The target is a DUF1364 domain-containing protein from Rhodobacterales: MTIFIQNPALLPKVRSRALLDAAKDMPCTLRIASFLPGGKCSPQPTVVPCHIKSVGKGMGSKSSDLHVAAGCQACHDILDWRDKHGAEYIADRYAAALAWQVVNAIYETQHRWVEAGLIEVPGAEILK

The starting binder is a 118-residue nanobody: QVQLVETGGGLVQAGGSLRLSCATSGFISSLNIMGWYRQAPGKERELVASITGIDIADYADSVKGRFTISRDNAKNTISLEMNSLKPDDTAVYYCNILGPPPGEAGNWGQGTQVTVSS

Backbone model:
Amino acid sequence: MTIFIQNPALLPKVRSRALLDAAKDMPCTLRIASFLPGGKCSPQPTVVPCHIKSVGKGMGSKSSDLHVAAGCQACHDILDWRDKHGAEYIADRYAAALAWQVVNAIYETQHRWVEAGLIEVPGAEILK
Amino acid sequence: QVQLVETGGGLVQAGGSLRLSCATSGFISSLNIMGWYRQAPGKERELVASITGIDIADYADSVKGRFTISRDNAKNTISLEMNSLKPDDTAVYYCNILGPPPGEAGNWGQGTQVTVSS
């Protein structure tokens, strides 16, 4: 069996200042700081759009703005390995939980964009 | 809100076994990550086991090979089977959602005491 890997760098990317700006007003969706002993999210005014790493992200470029999670300073530092001890702790022990939570964070961020009217799906309704 | 009730703790001799259970009173989505935490006197609460919505489990180094987390979505329960218990496992054990939504970060049950005598 031969496995072919497509080149993801050739996939179209979305860029939207409006989506990124709106993410700053969200609560932290990553919430991975709580995986650390005694860890918790940073206070509210630190949330930024955190681009989730993907195949094809090169030097000087970011993944699609659709693949952003709103994240507080503490969670962002873990995700980007600026908090090396925290990132190592989680990666060594809770890699599956980390991966699953990142997926959830993208879902929550996109849901909040839909609720805010920044993403519209023709004919759809929001079910609560 | 989800209410969490931990049971199954007790006093056991080193080398013994216990099975903890966590009953949830609210809906827990398959997207939620559930975990068991423990807190010994004077220490921070620490995560010891987690399980994803697709039943992939992770463990702290101190409990790998001895503890098993499991999830029964039909019964809305999360269990922790603890074998080869050591005195260092003595703590109050809590279950909770990992990365809880804002405003729910302090939504902890009373926990269940596990005491391991030498």

The site on the target has two parts. One is a largely helical stretch around R93, Y94, A95, A96, A97, W100 and Q101. The other runs from R31 through S34, F35, P37 and G38 to C41. The binder's CDR1 and CDR2 face the first, CDR3 reaches the second, and framework residues touch both. Numbering is sequential along each chain and follows no antibody scheme.

All structures and effects described here come from computation, with no experimental measurement. Each design is compared with the parent sequence, meaning the best one up to that point.

## Design 1: I33→K + P100→I

With I33→K + P100→I on the binder, predicted affinity drops far below that of the parent sequence, and no reliable pose emerges. In the parent, CDR1 residue I33 rests against the target's A97, W100 and Q101, while P100 in CDR3 only grazes the target's R31 and S34. Burying a lysine charge in that largely nonpolar patch is a plausible cost, but the edits cannot be separated.

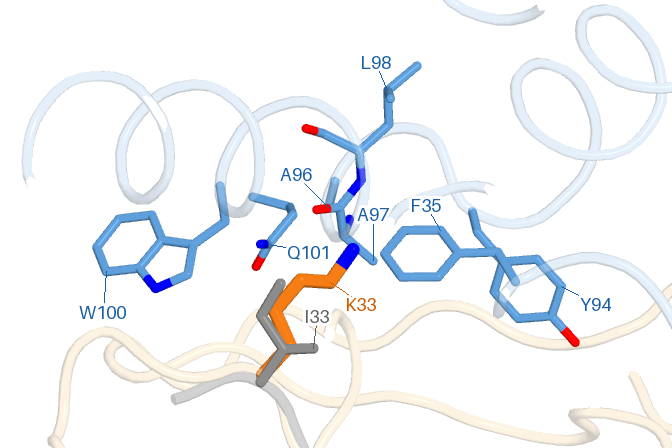
I33→K, laid onto the parent pose near target A97, W100 and Q101, with the old side chain gray, the new one orange and target residues blue. Each close-up shows one of several predicted models, with close polar atoms joined by dashes; the text counts only contacts that most of the models share.

## Design 2: D58→Y + P100→N

Swapping in D58→Y + P100→N is expected to leave a much weaker binder, and the model cannot place it with confidence. D58 in CDR2 lies against the target's R93, Y94 and A96 and hydrogen-bonds to the backbone of A96 and A97. A bulky tyrosine is unlikely to reproduce those bonds, though the CDR3 edit may also contribute.

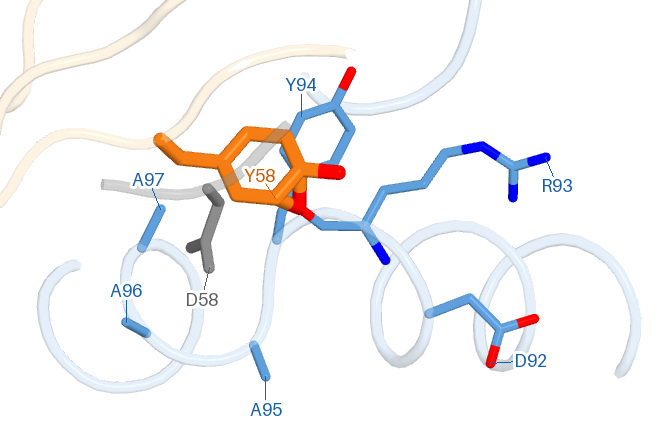
D58→Y beside target R93, Y94, A96 and A97.

## Design 3: G99→D

What G99→D does to predicted binding is reduce it. The backbone of this CDR3 glycine hydrogen-bonds to the target's R31 and S34, whereas the variant has no dependable pose. Aspartate might seem a good partner for R31, but so close an approach may leave no room for a side chain.

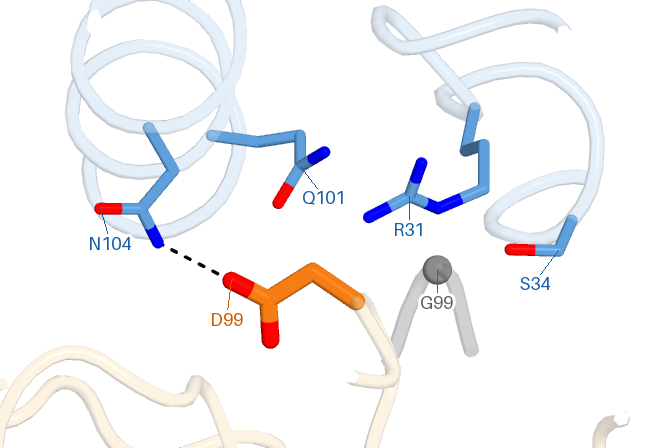
G99→D near target R31 and S34.

## Design 4: S30→G + P102→S

Consider S30→G + P102→S: modelled affinity is lowered. Binder position 30 brushes the target's W100 both before and after, and position 102 trades a faint contact with target R31 for one with C41. Elsewhere, binder L31 gains packing on target W100 and binder D61 loses its packing on target R93. These small shifts do not clearly explain the loss.

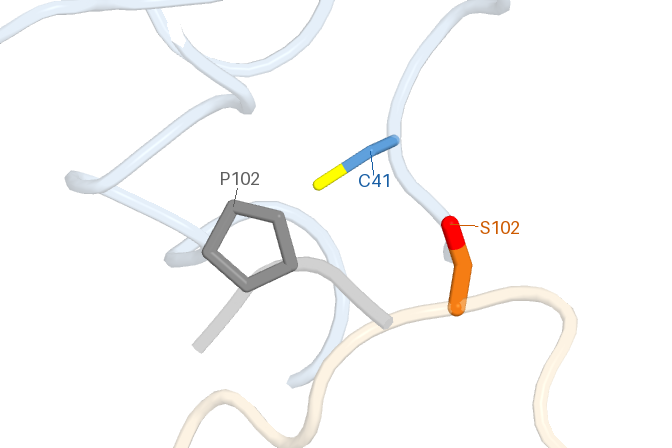
P102→S near target C41, with the old binder laid onto the new pose.

## Design 5: P100→G

The predicted outcome of P100→G is better engagement of the target. Where proline only skims the target's R31 and S34, glycine makes a backbone hydrogen bond to R31. Its binder neighbor G99 exchanges a bond to target S34 for one to Q101. Glycine has the amide hydrogen and flexibility that proline lacks, which probably lets CDR3 settle more closely. The edit joins the parent sequence.

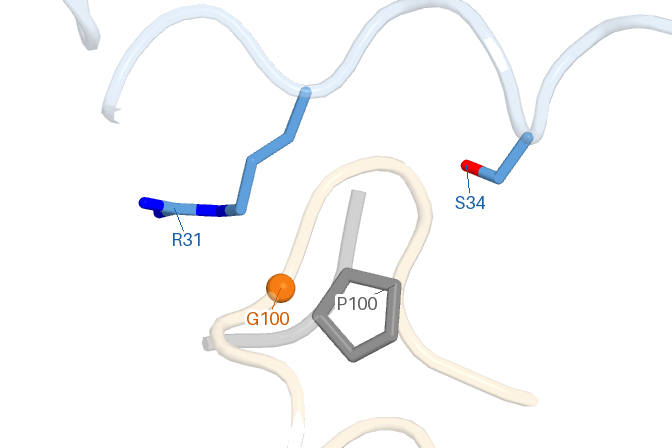
P100→G near target R31 and S34.

## Design 6: L31→N + I33→M

With L31→N + I33→M, computed affinity rises. In CDR1, M33 covers the same target residues as isoleucine: A97, W100 and Q101. Position 31 gives up its backbone hydrogen bonds to target W100 and N104, keeping only a light touch on W100. Flexible methionine may fit the patch better, but the contacts do not account for the gain, and neither edit is tested alone. Both are carried forward.

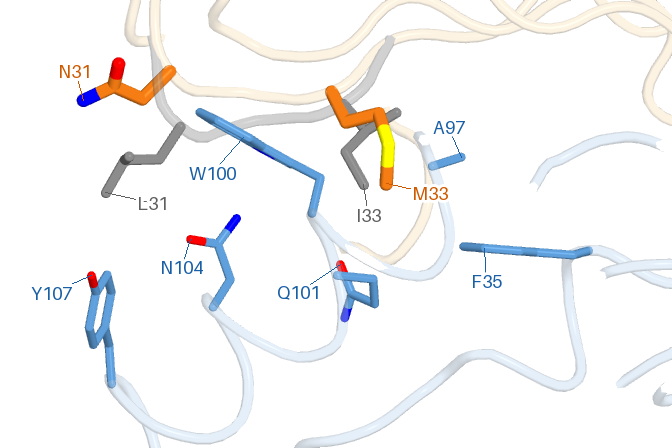
L31→N + I33→M beside target A97, W100, Q101 and N104.

## Design 7: G100→L

Placing G100→L on the binder decreases predicted affinity. The backbone hydrogen bond to the target's R31 disappears, and leucine makes only marginal contact there. As with proline, a side chain at this position seems to hinder the loop's approach while adding little packing.

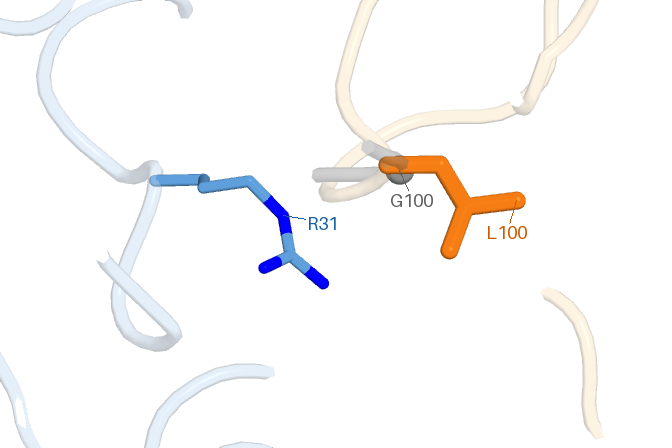
G100→L near target R31.

## Design 8: D58→N + Y59→N

Swapping in D58→N + Y59→N should, by the model, give a far weaker binder. In the parent sequence, D58 now bonds to the target backbone at A95, A96 and A97. Asparagine keeps the bonds to A96 and A97 but loses the one to A95, along with the packing on A96. Binder position 59 stays at the fringe of target R93 and Y94. A neutral amide may suit this backbone less well than a carboxylate, but losing the tyrosine could matter too.

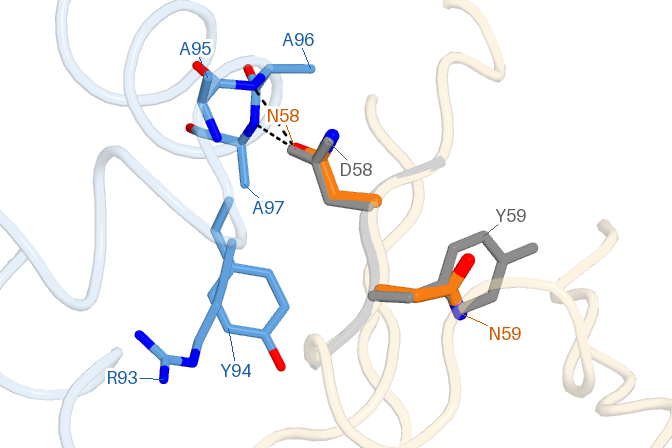
D58→N + Y59→N beside target R93, Y94, A95, A96 and A97.

## Design 9: T52→S + D58→V

T52→S + D58→V sharply reduces predicted binding and leaves the pose uncertain. T52 in CDR2 sits against the target's A96 and W100, and serine has one methyl group fewer to offer them. Valine's side chain cannot make the hydrogen bonds of binder D58. Either loss could be responsible.

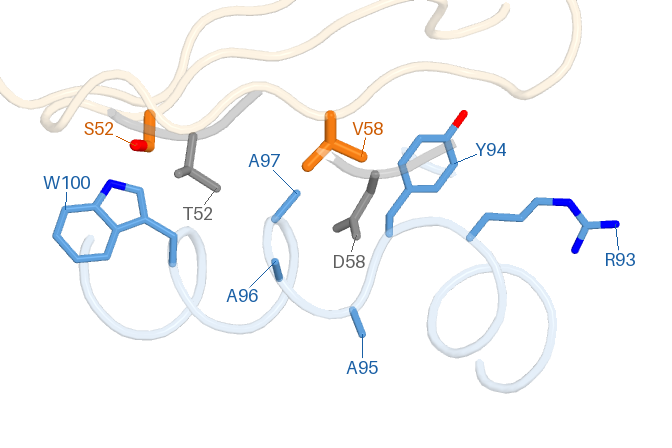
T52→S + D58→V near target Y94, A95, A96, A97 and W100.

## Design 10: G99→Q

Consider G99→Q, for which modelled affinity is greatly lowered. The glycine backbone bonds to the target's R31 and Q101, and with glutamine no credible pose is found. Since both a charged and a neutral replacement fare poorly, the likely constraint is space or backbone shape.

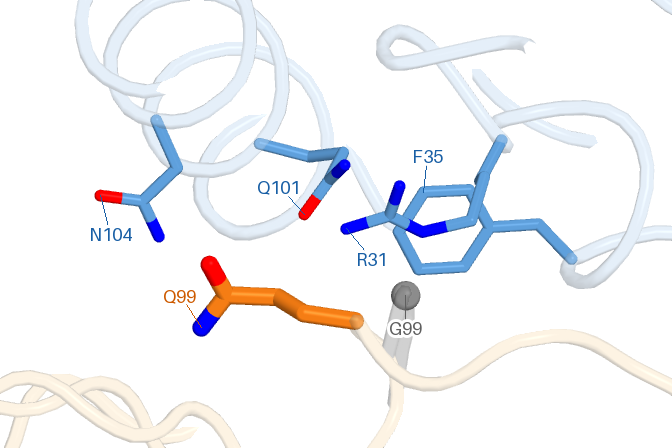
G99→Q near target R31, F35 and Q101.

## Design 11: T52→F + G53→E

The computed outcome of T52→F + G53→E is a large loss. Binder F52 still meets the target's W100 but no longer A96, and E53 loses glycine's slight contact with W100. Binder I54 and I56 also come away from target W100 and A96, respectively. This suggests that the added bulk pushes CDR2 off the helix.

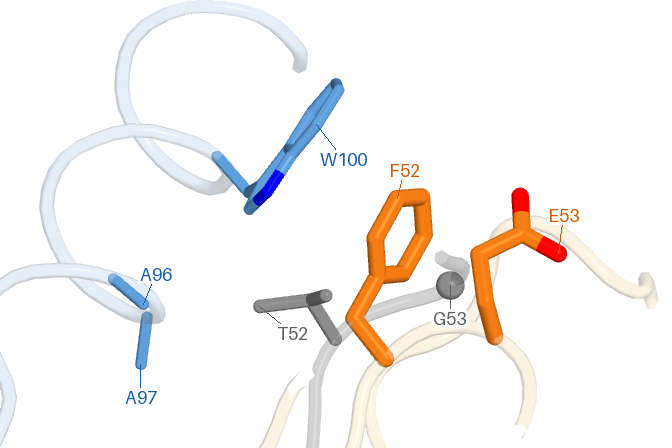
T52→F + G53→E beside target A96, A97 and W100.

## Design 12: I54→M + Y59→R

With I54→M + Y59→R, predicted affinity stays about where it is. Methionine takes over isoleucine's nonpolar contact with the target's W100, and arginine, like tyrosine, only brushes target R93 and Y94. Both CDR2 positions appear to allow some variation, and the parent sequence is kept.

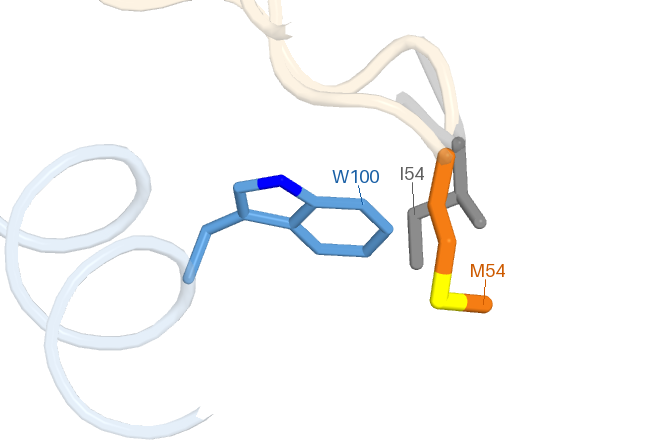
I54→M beside target W100.

## Design 13: P102→Y

The P102→Y variant has increased predicted affinity. Proline at this CDR3 position grazes the target's R31, yet tyrosine makes no lasting target contact, and binder E44 loses packing on target P37. The contacts do not explain the improvement, which may come from the loop's own conformation. The edit enters the parent sequence.

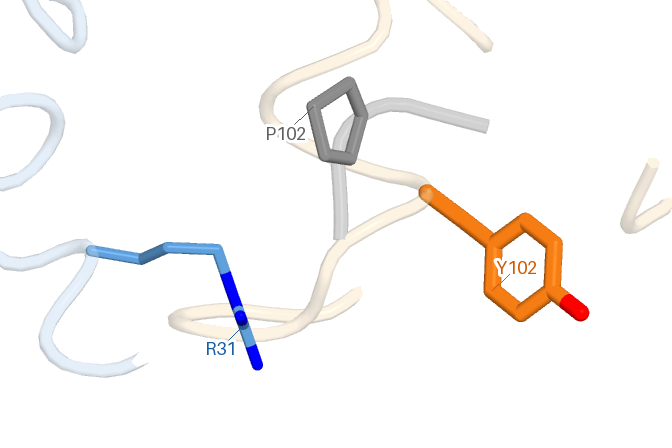
P102→Y with target R31.

## Design 14: G53→A

Swapping in G53→A is expected to leave an about equally good binder. The new methyl group turns a glancing contact with the target's W100 into packing. There seems to be room for a small side chain but little reward for it, so glycine stays.

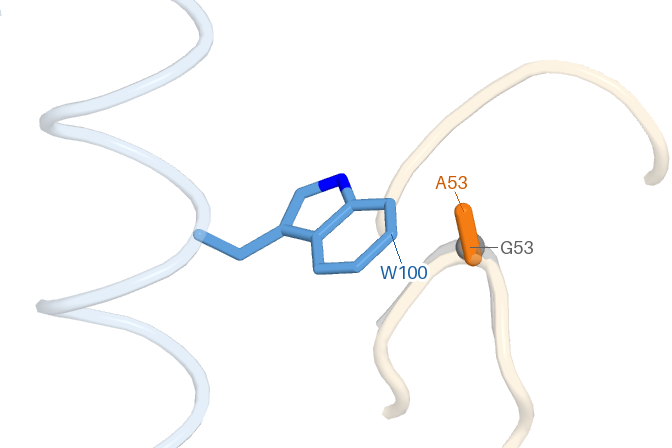
G53→A beside target W100.

## Design 15: D58→F

What D58→F does to modelled binding is cut it severely. Phenylalanine lies on the target's A96 and A97, but the backbone hydrogen bonds and the packing on R93 and Y94 are gone. The pose shifts, taking binder T52 and I56 off target A96 and binder E46 off target P37. New contacts from binder N31, E44 and L98 do not compensate. This single edit shows that position 58 matters in its own right, probably because the carboxylate anchors the start of the target's helix.

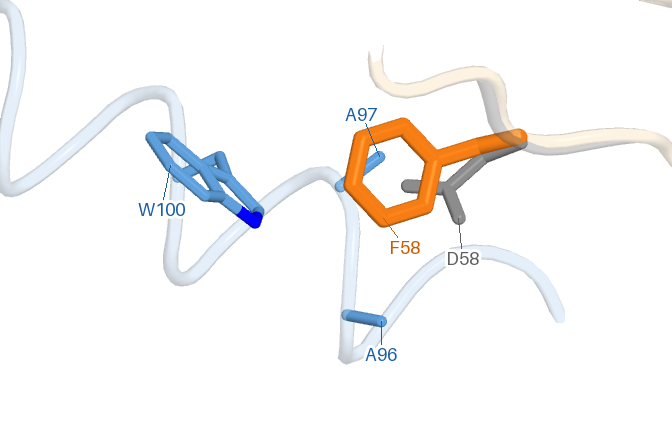
D58→F near target A96, A97 and W100, with the old binder laid onto the new pose.

## Design 16: Y59→D

Consider Y59→D: predicted affinity is much lower. Both residues make only slight contact with the target's R93 and Y94, so the contacts offer no explanation. Arginine is tolerated here alongside I54→M, which hints that a short side chain, or another negative charge near binder D58 and D61, unsettles this segment.

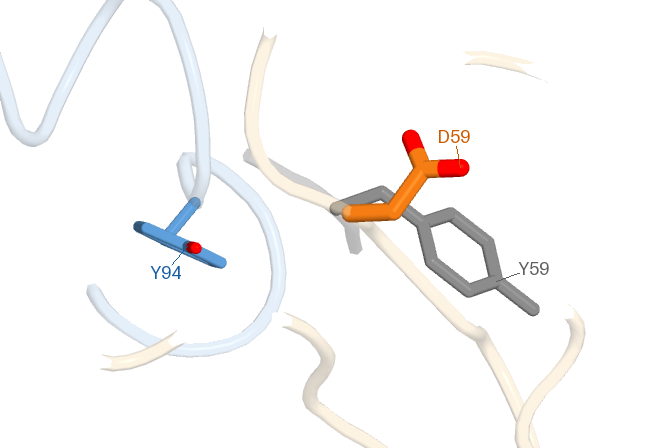
Y59→D near target Y94.

## Design 17: G53→A + E104→P

The predicted outcome of G53→A + E104→P is a steep loss, with no trustworthy pose. In the parent sequence, CDR3 residue E104 lies against the target's R31, S34 and C41 and hydrogen-bonds to S34. Since G53→A alone is neutral, E104→P is the likely cause. Proline removes the polar side chain and also constrains the loop.

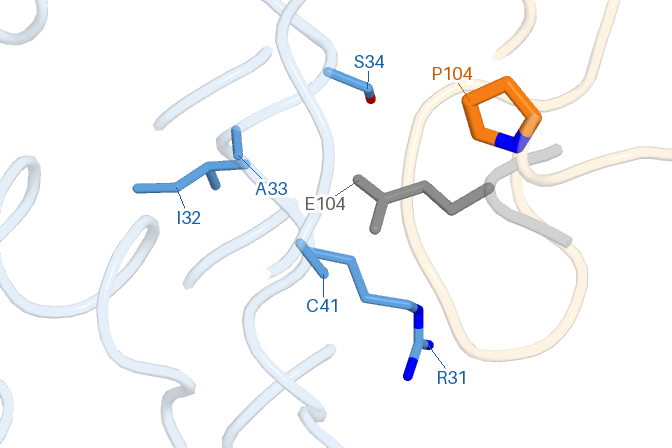
E104→P, laid onto the parent pose near target R31, S34 and C41.

## What the target wants

The best sequence is design 13, carrying L31→N + I33→M + P100→G + P102→Y. Its predicted binding is far better than the starting binder's, and its interface is modelled with confidence.

Final sequence: QVQLVETGGGLVQAGGSLRLSCATSGFISSNNMMGWYRQAPGKERELVASITGIDIADYADSVKGRFTISRDNAKNTISLEMNSLKPDDTAVYYCNILGGPYGEAGNWGQGTQVTVSS

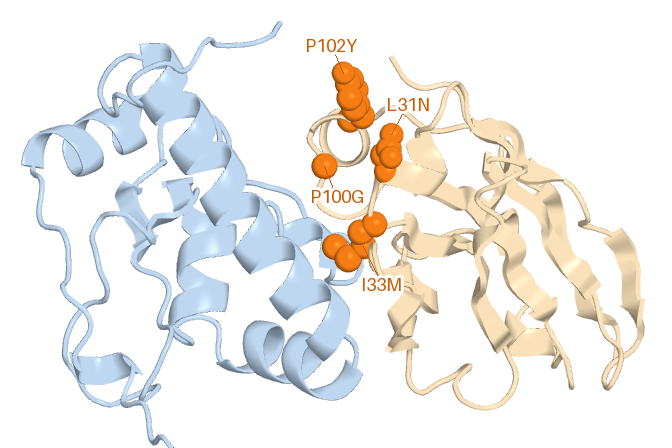
The final complex, with the target pale blue, the binder pale orange and the side chains that differ from the start as orange spheres.

The predictions favor aspartate at binder position 58, bonded to the target backbone at A95, A96 and A97. Every design that replaces it does far worse. Around it, they favor modest, mostly nonpolar side chains on the target's A96, A97 and W100: M33, T52, I56, and isoleucine or methionine at 54, with glycine or alanine at 53.

In CDR3, the predictions favor glycine at 99 and 100, where the backbone reaches target R31, and E104 against target S34. Binder Y102 helps without a steady contact. Several unedited binder residues complete the modelled interface: L47 and L98 on target F35, L47 and A60 bonded to Y94, D61 in a salt bridge with R93, and E44, R45 and E46 along P37 and G38.

The predictions argue against side chains at binder positions 99 and 100, an aromatic at 58, aspartate at 59 and proline at 104. Lysine at 33 and bulk at 52 and 53 also look unfavorable, though that evidence comes only from paired edits.